Scientist: The surface this nanobody covers is a helix and a neighboring strand of a TusA family sulfurtransferase from Vampirovibrio.

Target: MSESSLPKPVKSLDLRQTKCPLNFVQTKLALEKLALGQVLEVWILSEAESALNIPKSIAQEGHTVIQTVNELNGSQKLWIERCK

Starting nanobody: QVQLVESGGGSVQAGGSLRLSCAASGQTDDIELYGWFRQAPGKEREGVAALIPSDGGTYYADSVKGRFTVSLDNAKNTVYLQMNSLKPEDTALYYCAALTDDDDDETFEQQFNYWGQGTQVTVSA

Predicted structure:
Amino acid sequence: MSESSLPKPVKSLDLRQTKCPLNFVQTKLALEKLALGQVLEVWILSEAESALNIPKSIAQEGHTVIQTVNELNGSQKLWIERCK
Amino acid sequence: QVQLVESGGGSVQAGGSLRLSCAASGQTDDIELYGWFRQAPGKEREGVAALIPSDGGTYYADSVKGRFTVSLDNAKNTVYLQMNSLKPEDTALYYCAALTDDDDDETFEQQFNYWGQGTQVTVSA
């Protein structure tokens, strides 16, 4: 029940062509526009440095990555819940 | 309805400094993010630095950290990029860009909406 009952994203952000620092900054701004508990979907490349850096940086800002899905096309989909 | 005009580009020897300016006009209160980008011949355009006007937060690409500084003069609506310890690989056309949120908040496909025409920076060995 827990994984299948996760809240659905209310917004989606495609950062597969966006590098640091703008990938993190755009994620931060998008989360700040959500209500607490709402979820942002973020697309990144699975093997890019951003696949490690965005989850780490977002956690340092106090938000939670509640799901990560790797796609066969080399993309990775993050669901990030605004916690603060 | 934002306009951005860059200035301050030029030629300098490696190790030198330049300061770029980006004068913003129009509905500048709507700007949520300023960005500096650069594009060298044959390469993809890349973000170099960013500044959030509302809290003054600044962010840098790893390749320029410690050498470049972005700042904002709110009274003049002008964003600066101070570039120190310049290297030949910093040679590029530099663009100022601004992001505004004019979506209805149902779909977030934010891109930088406004761009300057660019200013050339050339760093000689």
């Amino acid at each position: 029940m827990s994984e299948s009952s996760l809240p659905k994203p209310v917004k989606s952000l495609d950062l597969r062509q966006t590098k640091c620092p703008l990938n993190f900054v755009q994620t931060k701004l998008a989360l700040e526009k959500l209500a607490l508990g709402q979820v942002l979907e973020v697309w990144i490349l699975s093997e890019a440095e951003s696949a490690l850096n965005i989850p780490k940086s977002i956690a340092q800002e106090g938000h939670t990555v509640i799901q990560t899905v790797n796609e066969l096309n080399g993309s990775q989909k993050l669901w990030i819940e605004r916690c603060k | 309805q934002v306009q951005l005009v860059e200035s301050g580009g030029g030629s300098v020897q490696a190790g030198g400094s330049l300061r770029l300016s980006c004068a913003a006009s129009g509905q500048t209160d709507d700007i949520e993010l300023y960005g500096w980008f650069r594009q060298a011949p044959g390469k993809e355009r890349e973000g170099v630095a960013a500044l959030i006007p509302s809290d003054g937060g600044t962010y840098y690409a790893d390749s320029v950290k410690g050498r470049f500084t972005v700042s904002l003069d709110n009274a003049k609506n002008t964003v600066y990029l101070q570039m120190n310890s310049l290297k030949p690989e910093d040679t590029a056309l530099y663009y100022c860009a601004a992001l505004t949120d004019d979506d209805d908040d149902e779909t977030f496909e934010q891109q930088f909406n406004y761009w300057g025409q660019g200013t050339q920076v050339t760093v000689s060995a």

Numbering is sequential along each chain, not an antibody scheme. What lies on that surface?

Colleague: The target's helix presents Pro21, Leu22, Phe24, Val25 and Leu29 beside polar Gln26, Lys28, Glu32 and Lys33. The strand carries Lys11, Ser12 and Leu13. All structures and outcomes here come from computational prediction, not laboratory measurement. Each mutant is compared with the reference, the best design so far.

Scientist: Take the nanobody with aspartate in place of Glu32, tryptophan in place of Tyr59 and aspartate in place of Glu106.

Colleague: It comes out behind in the prediction, with no reliable pose. In the reference, CDR1's Glu32 forms a salt bridge with target Lys33, CDR2's Tyr59 rests on Pro21, Phe24 and Val25, and CDR3's Glu106 grazes Val10 and Lys11. Shorter reach or added bulk could be responsible.

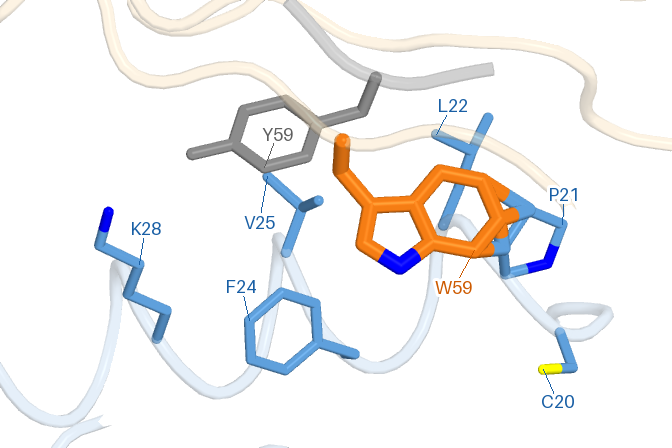
Tryptophan in place of Tyr59 near target Pro21, Phe24 and Val25, with the old side chain gray, the new orange and the target blue. Throughout, dashed lines are the polar contacts of just the one model drawn; only those that persist from model to model count as bonds in the text.

Scientist: And tyrosine in place of Glu32, leucine in place of Ile52 and arginine in place of Phe108?

Colleague: The calculation disfavors them, and the placement becomes uncertain. CDR2's Ile52 normally lies against target Val25, Lys28 and Leu29, and CDR3's Phe108 against Lys11, Leu13 and Ala30. Arginine may suit that lysine-flanked patch poorly, but the replacements are inseparable here.

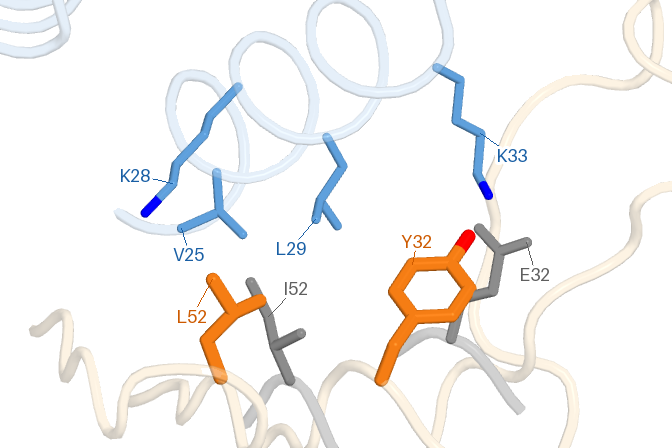
Leucine in place of Ile52 and tyrosine in place of Glu32, with target Val25, Lys28, Leu29 and Lys33.

Scientist: What about tyrosine in place of Leu33, valine in place of Leu99 and asparagine in place of Gln110?

Colleague: Predicted binding is about the same. Tyrosine takes over leucine's packing on target Val25 and Leu29. The shorter CDR3 residues lose Leu99's light touch on Gln26 and Gln110's hydrogen bond to its backbone, at no evident net cost.

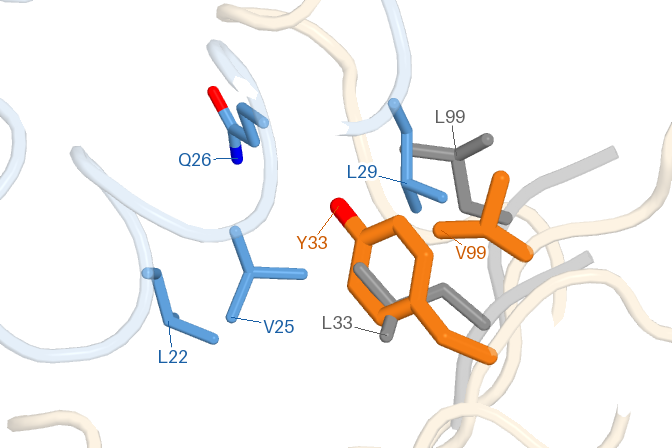
Tyrosine in place of Leu33 and valine in place of Leu99, with target Val25, Gln26 and Leu29.

Scientist: Isoleucine in place of Tyr59, tyrosine in place of Asp101 and methionine in place of Phe112?

Colleague: These are predicted to weaken binding, and no dependable complex emerges. They remove Asp101's salt bridge to target Lys33 and the rings covering Pro21 and Leu22. Any of those losses might matter.

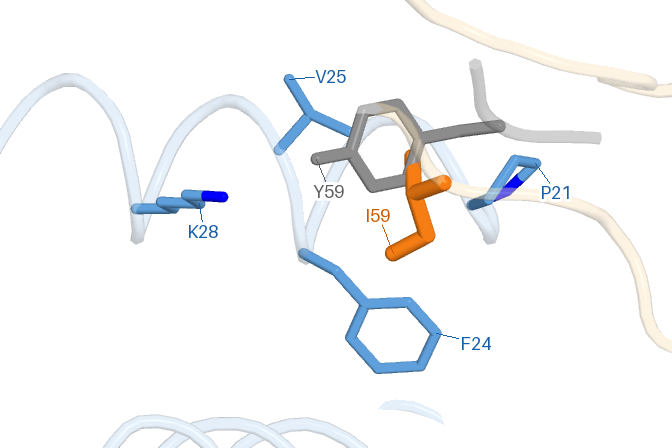
Isoleucine in place of Tyr59, near target Pro21, Phe24 and Val25.

Scientist: How about isoleucine in place of Leu33, glycine in place of Asp55 and glutamate in place of Phe108?

Colleague: The modelled interface deteriorates, leaving no trustworthy pose. CDR2's Asp55 only brushes target Lys28, so suspicion falls more on reshaping position 33 or putting a charge against Leu13 and Ala30.

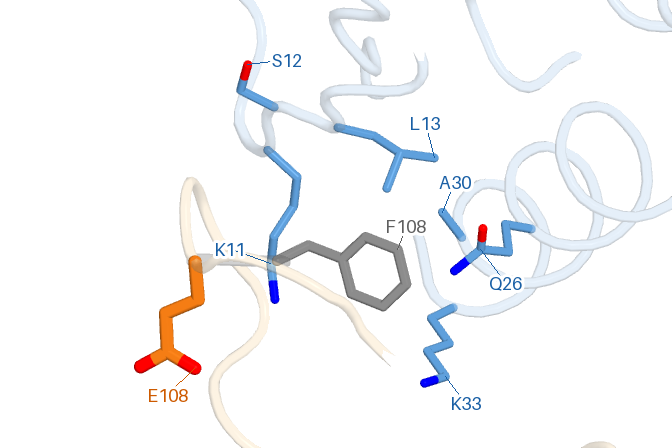
Glutamate in place of Phe108, overlaid on the reference pose, with target Lys11, Leu13 and Ala30.

Scientist: Serine in place of Asp104, alone?

Colleague: The prediction is essentially unchanged. Neither residue makes lasting contact with the target, so this CDR3 charge appears dispensable here.

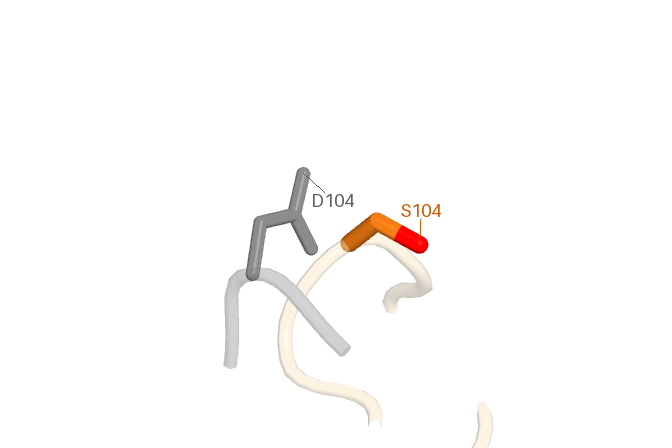
Serine in place of Asp104, with no target residue near enough to draw.

Scientist: Tryptophan in place of Tyr59, tyrosine in place of Phe108 and asparagine in place of Gln110?

Colleague: This mutant is disfavored, and its docking is unresolved. Asn110 was tolerated in another combination, which points tentatively to the enlarged rings, over target Pro21 and Phe24 or beside Leu13.

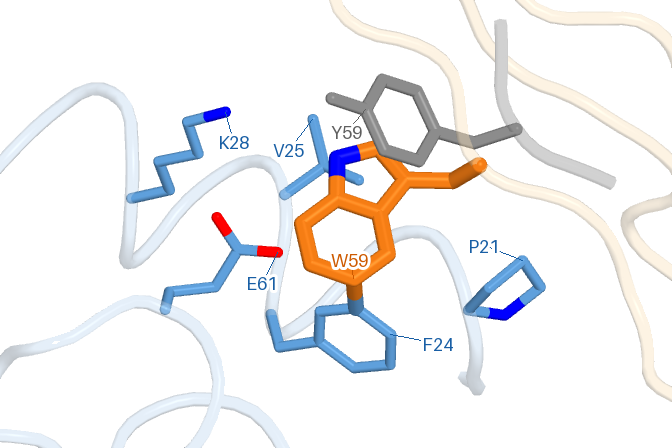
Tryptophan in place of Tyr59, with target Pro21, Phe24, Val25 and Lys28.

Scientist: Aspartate in place of Leu33 and phenylalanine in place of Leu99?

Colleague: The pair is predicted to impair binding, with no convincing pose. A carboxylate against target Val25 and Leu29 would be costly to bury, and phenylalanine might crowd Gln26.

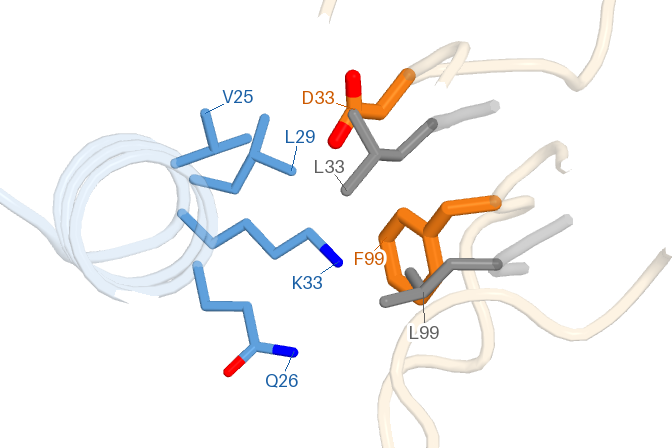
Aspartate in place of Leu33 and phenylalanine in place of Leu99, near target Val25, Gln26 and Leu29.

Scientist: Phenylalanine in place of Leu33, with asparagine in place of both Asp55 and Asp101?

Colleague: That comes out behind in the prediction, again without a settled pose. Since a ring fitted at 33 earlier, neutralizing the acids near target Lys28 and Lys33 is a plausible cause.

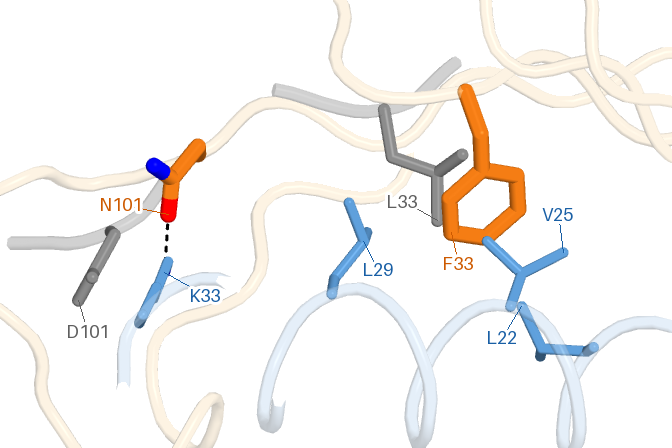
Phenylalanine in place of Leu33 and asparagine in place of Asp101, with target Val25, Leu29 and Lys33.

Scientist: Proline in place of Asp105, glycine in place of Glu106 and threonine in place of Phe108?

Colleague: The calculation rates it about level. Yet none of the new residues holds onto the target, so Asp105's backbone hydrogen bond to Lys11 and Phe108's packing disappear. The contacts don't explain this tolerance.

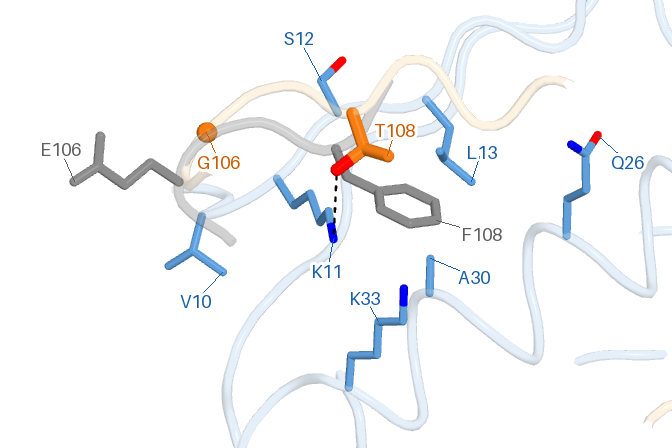
Threonine in place of Phe108 and glycine in place of Glu106, with target Val10, Lys11, Leu13 and Ala30.

Scientist: Threonine in place of Glu109 and tryptophan in place of Phe112?

Colleague: The modelled interface improves, and this becomes the reference. Tryptophan keeps the packing on target Leu22 and adds a hydrogen bond to Gln26, which phenylalanine's ring cannot donate. Elsewhere, Asp103 gains a salt bridge and Asp104 a backbone hydrogen bond to target Lys11, while Phe108 reaches Leu34. Position 109 has no steady contact either way, though it may influence the loop.

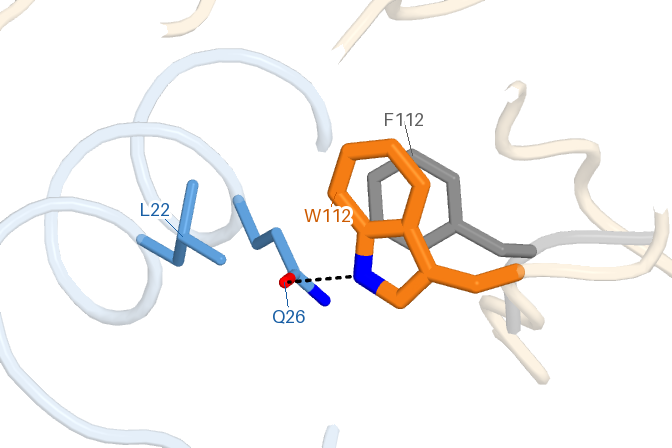
Tryptophan in place of Phe112, with target Leu22 and Gln26.

Scientist: From there, tyrosine in place of Leu33 and leucine in place of Gln110?

Colleague: They come out far behind in the prediction, with no credible pose. In this reference, Gln110 packs on target Leu13 and Gln26 and hydrogen-bonds to Gln26's side chain and backbone. Leucine cannot make those bonds. Tyr33, over Val25, was tolerated before, but in a different background.

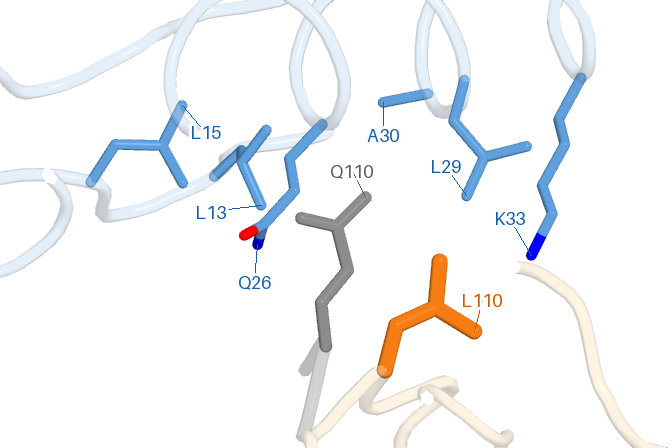
Leucine in place of Gln110, overlaid on the reference pose, with target Leu13 and Gln26.

Scientist: Phenylalanine in place of Leu33, leucine in place of Asp105 and glycine in place of Thr107?

Colleague: Binding is predicted to weaken sharply, and the pose is indeterminate. Asp105 and Thr107 merely skim the target around Lys11, so their contacts explain little. A looser CDR3 or crowding at Val25 is conceivable.

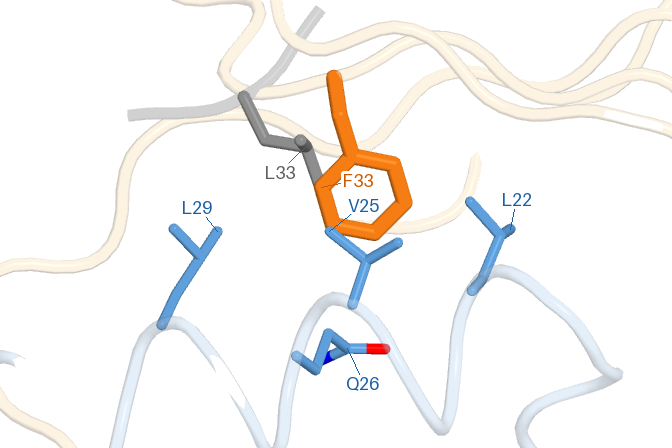
Phenylalanine in place of Leu33, near target Val25 and Leu29.

Scientist: Just leucine in place of Trp112?

Colleague: The calculation disfavors it. Leucine hardly reaches target Leu22 and Gln26, and the hydrogen bond goes. Leu99's packing on Gln26, Asp103's salt bridge and Phe108's contact with Leu34 also vanish, although Ile52 gains Lys28 and Phe108 gains Leu13. This suggests the large ring helps seat CDR3.

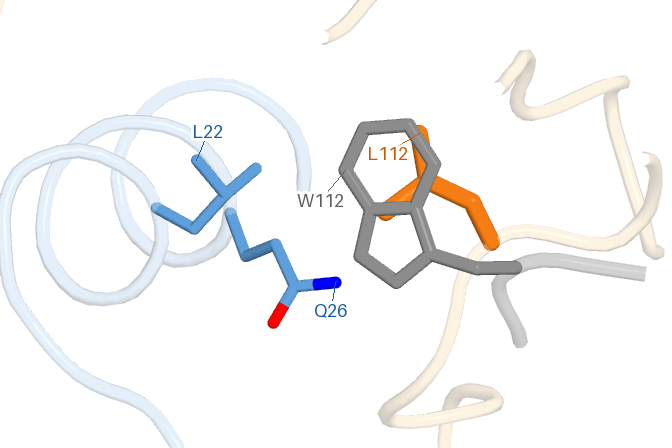
Leucine in place of Trp112, with target Leu22 and Gln26.

Scientist: Asparagine in place of Leu99 and tryptophan in place of Gln110?

Colleague: The modelled interface deteriorates greatly, and no clear pose remains. Both original residues pack against target Gln26. Replacing a nonpolar neighbor and a slim hydrogen-bonding partner together probably spoils that fit.

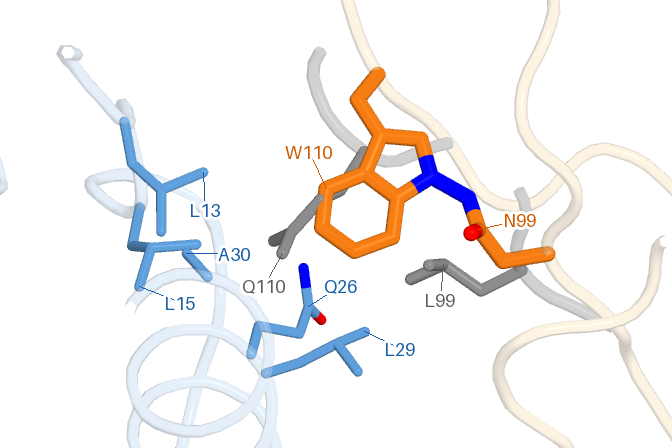
Tryptophan in place of Gln110 and asparagine in place of Leu99, overlaid on the reference pose, with target Leu13 and Gln26.

Scientist: Tyrosine in place of Ala50?

Colleague: It is predicted to strengthen binding and becomes the reference. This CDR2 alanine scarcely reaches target Leu22, whereas tyrosine covers Pro21 and Leu22, apparently filling spare room. Asp101 also gains packing on Lys33. The gain comes despite losing framework Phe37's contact with Leu22, Glu44's salt bridge to Lys19 and Gln110's packing on Leu13.

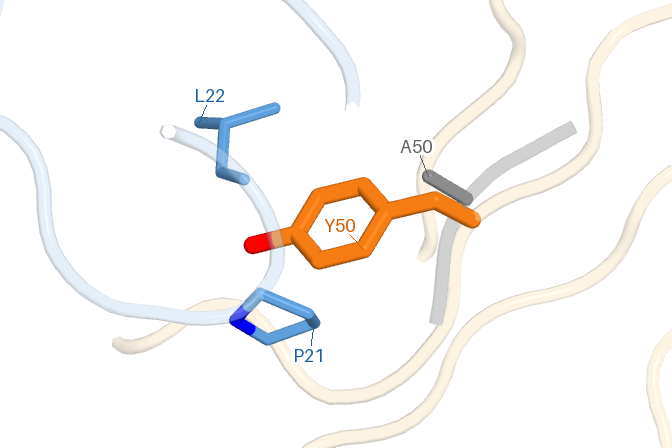
Tyrosine in place of Ala50, with target Pro21 and Leu22.

Scientist: Tyrosine in place of Glu32, now by itself?

Colleague: That is predicted to impair binding. The salt bridge to target Lys33 gives way to packing on Leu29, and Phe108 loses Leu34. The position may benefit from a charge pairing that tyrosine cannot supply.

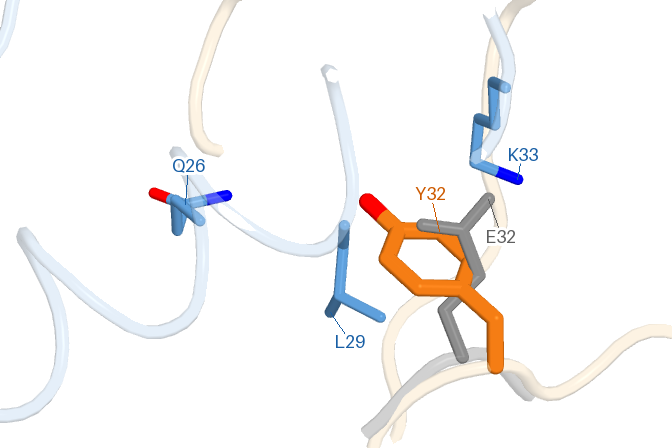
Tyrosine in place of Glu32, with target Leu29 and Lys33.

Scientist: Arginine in place of Glu32, histidine in place of Ser54 and phenylalanine in place of Glu106?

Colleague: This mutant comes out ahead in the prediction and is carried forward. Arg32 switches the salt bridge to the target's own Glu32, hydrogen-bonds to Leu29's backbone and packs on Leu29 and Lys33, despite that lysine's like charge. His54 hydrogen-bonds to target Glu32, where serine had no steady contact. Phe106 lies along Pro9 through Ser12 and makes a backbone hydrogen bond with Ser12, where glutamate only grazed. Asp101's packing on Lys33 and Phe108's on Leu34 and Leu40 are lost. No single replacement can take the credit.

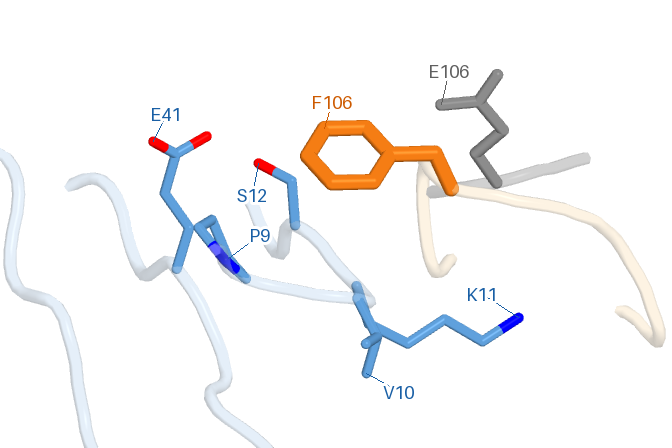
Phenylalanine in place of Glu106, with target Pro9, Val10, Lys11 and Ser12.

Scientist: Which design is best overall?

Colleague: That one, carrying Arg32, Tyr50, His54, Phe106, Thr109 and Trp112. It is far ahead of the start in the prediction, with a confidently modelled interface.

Final nanobody: QVQLVESGGGSVQAGGSLRLSCAASGQTDDIRLYGWFRQAPGKEREGVAYLIPHDGGTYYADSVKGRFTVSLDNAKNTVYLQMNSLKPEDTALYYCAALTDDDDDFTFTQQWNYWGQGTQVTVSA

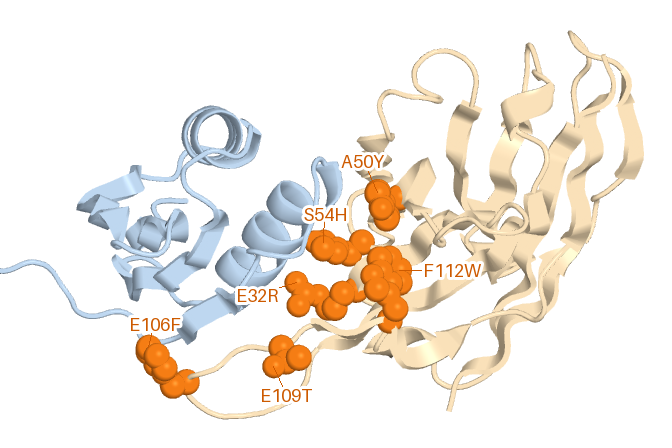
The whole final complex, target pale blue and nanobody pale orange, with side chains that differ from the start as orange spheres.

Scientist: So what does this target want from a binder?

Colleague: The predictions favor nonpolar cover for its helix: Tyr50 and Trp112 over target Pro21 and Leu22, with Leu33, Ile52 and Tyr59 around Val25. Support is most direct for the large rings at 50 and 112. Target Gln26 suits Leu99's packing and Gln110's hydrogen bonding.

Around that core, the favored design pairs Asp55 with target Lys28, Asp101 with Lys33, and Arg32 and His54 with Glu32. Along the strand, it uses Phe106, Phe108 and backbone hydrogen bonds to Lys11 and Ser12.

The calculations argue against tyrosine at 32 and leucine at 112. Less certainly, since those replacements came in combinations, they discourage charge at 33 or 108, replacing Tyr59, neutralizing Asp101, and large nonpolar residues at 110.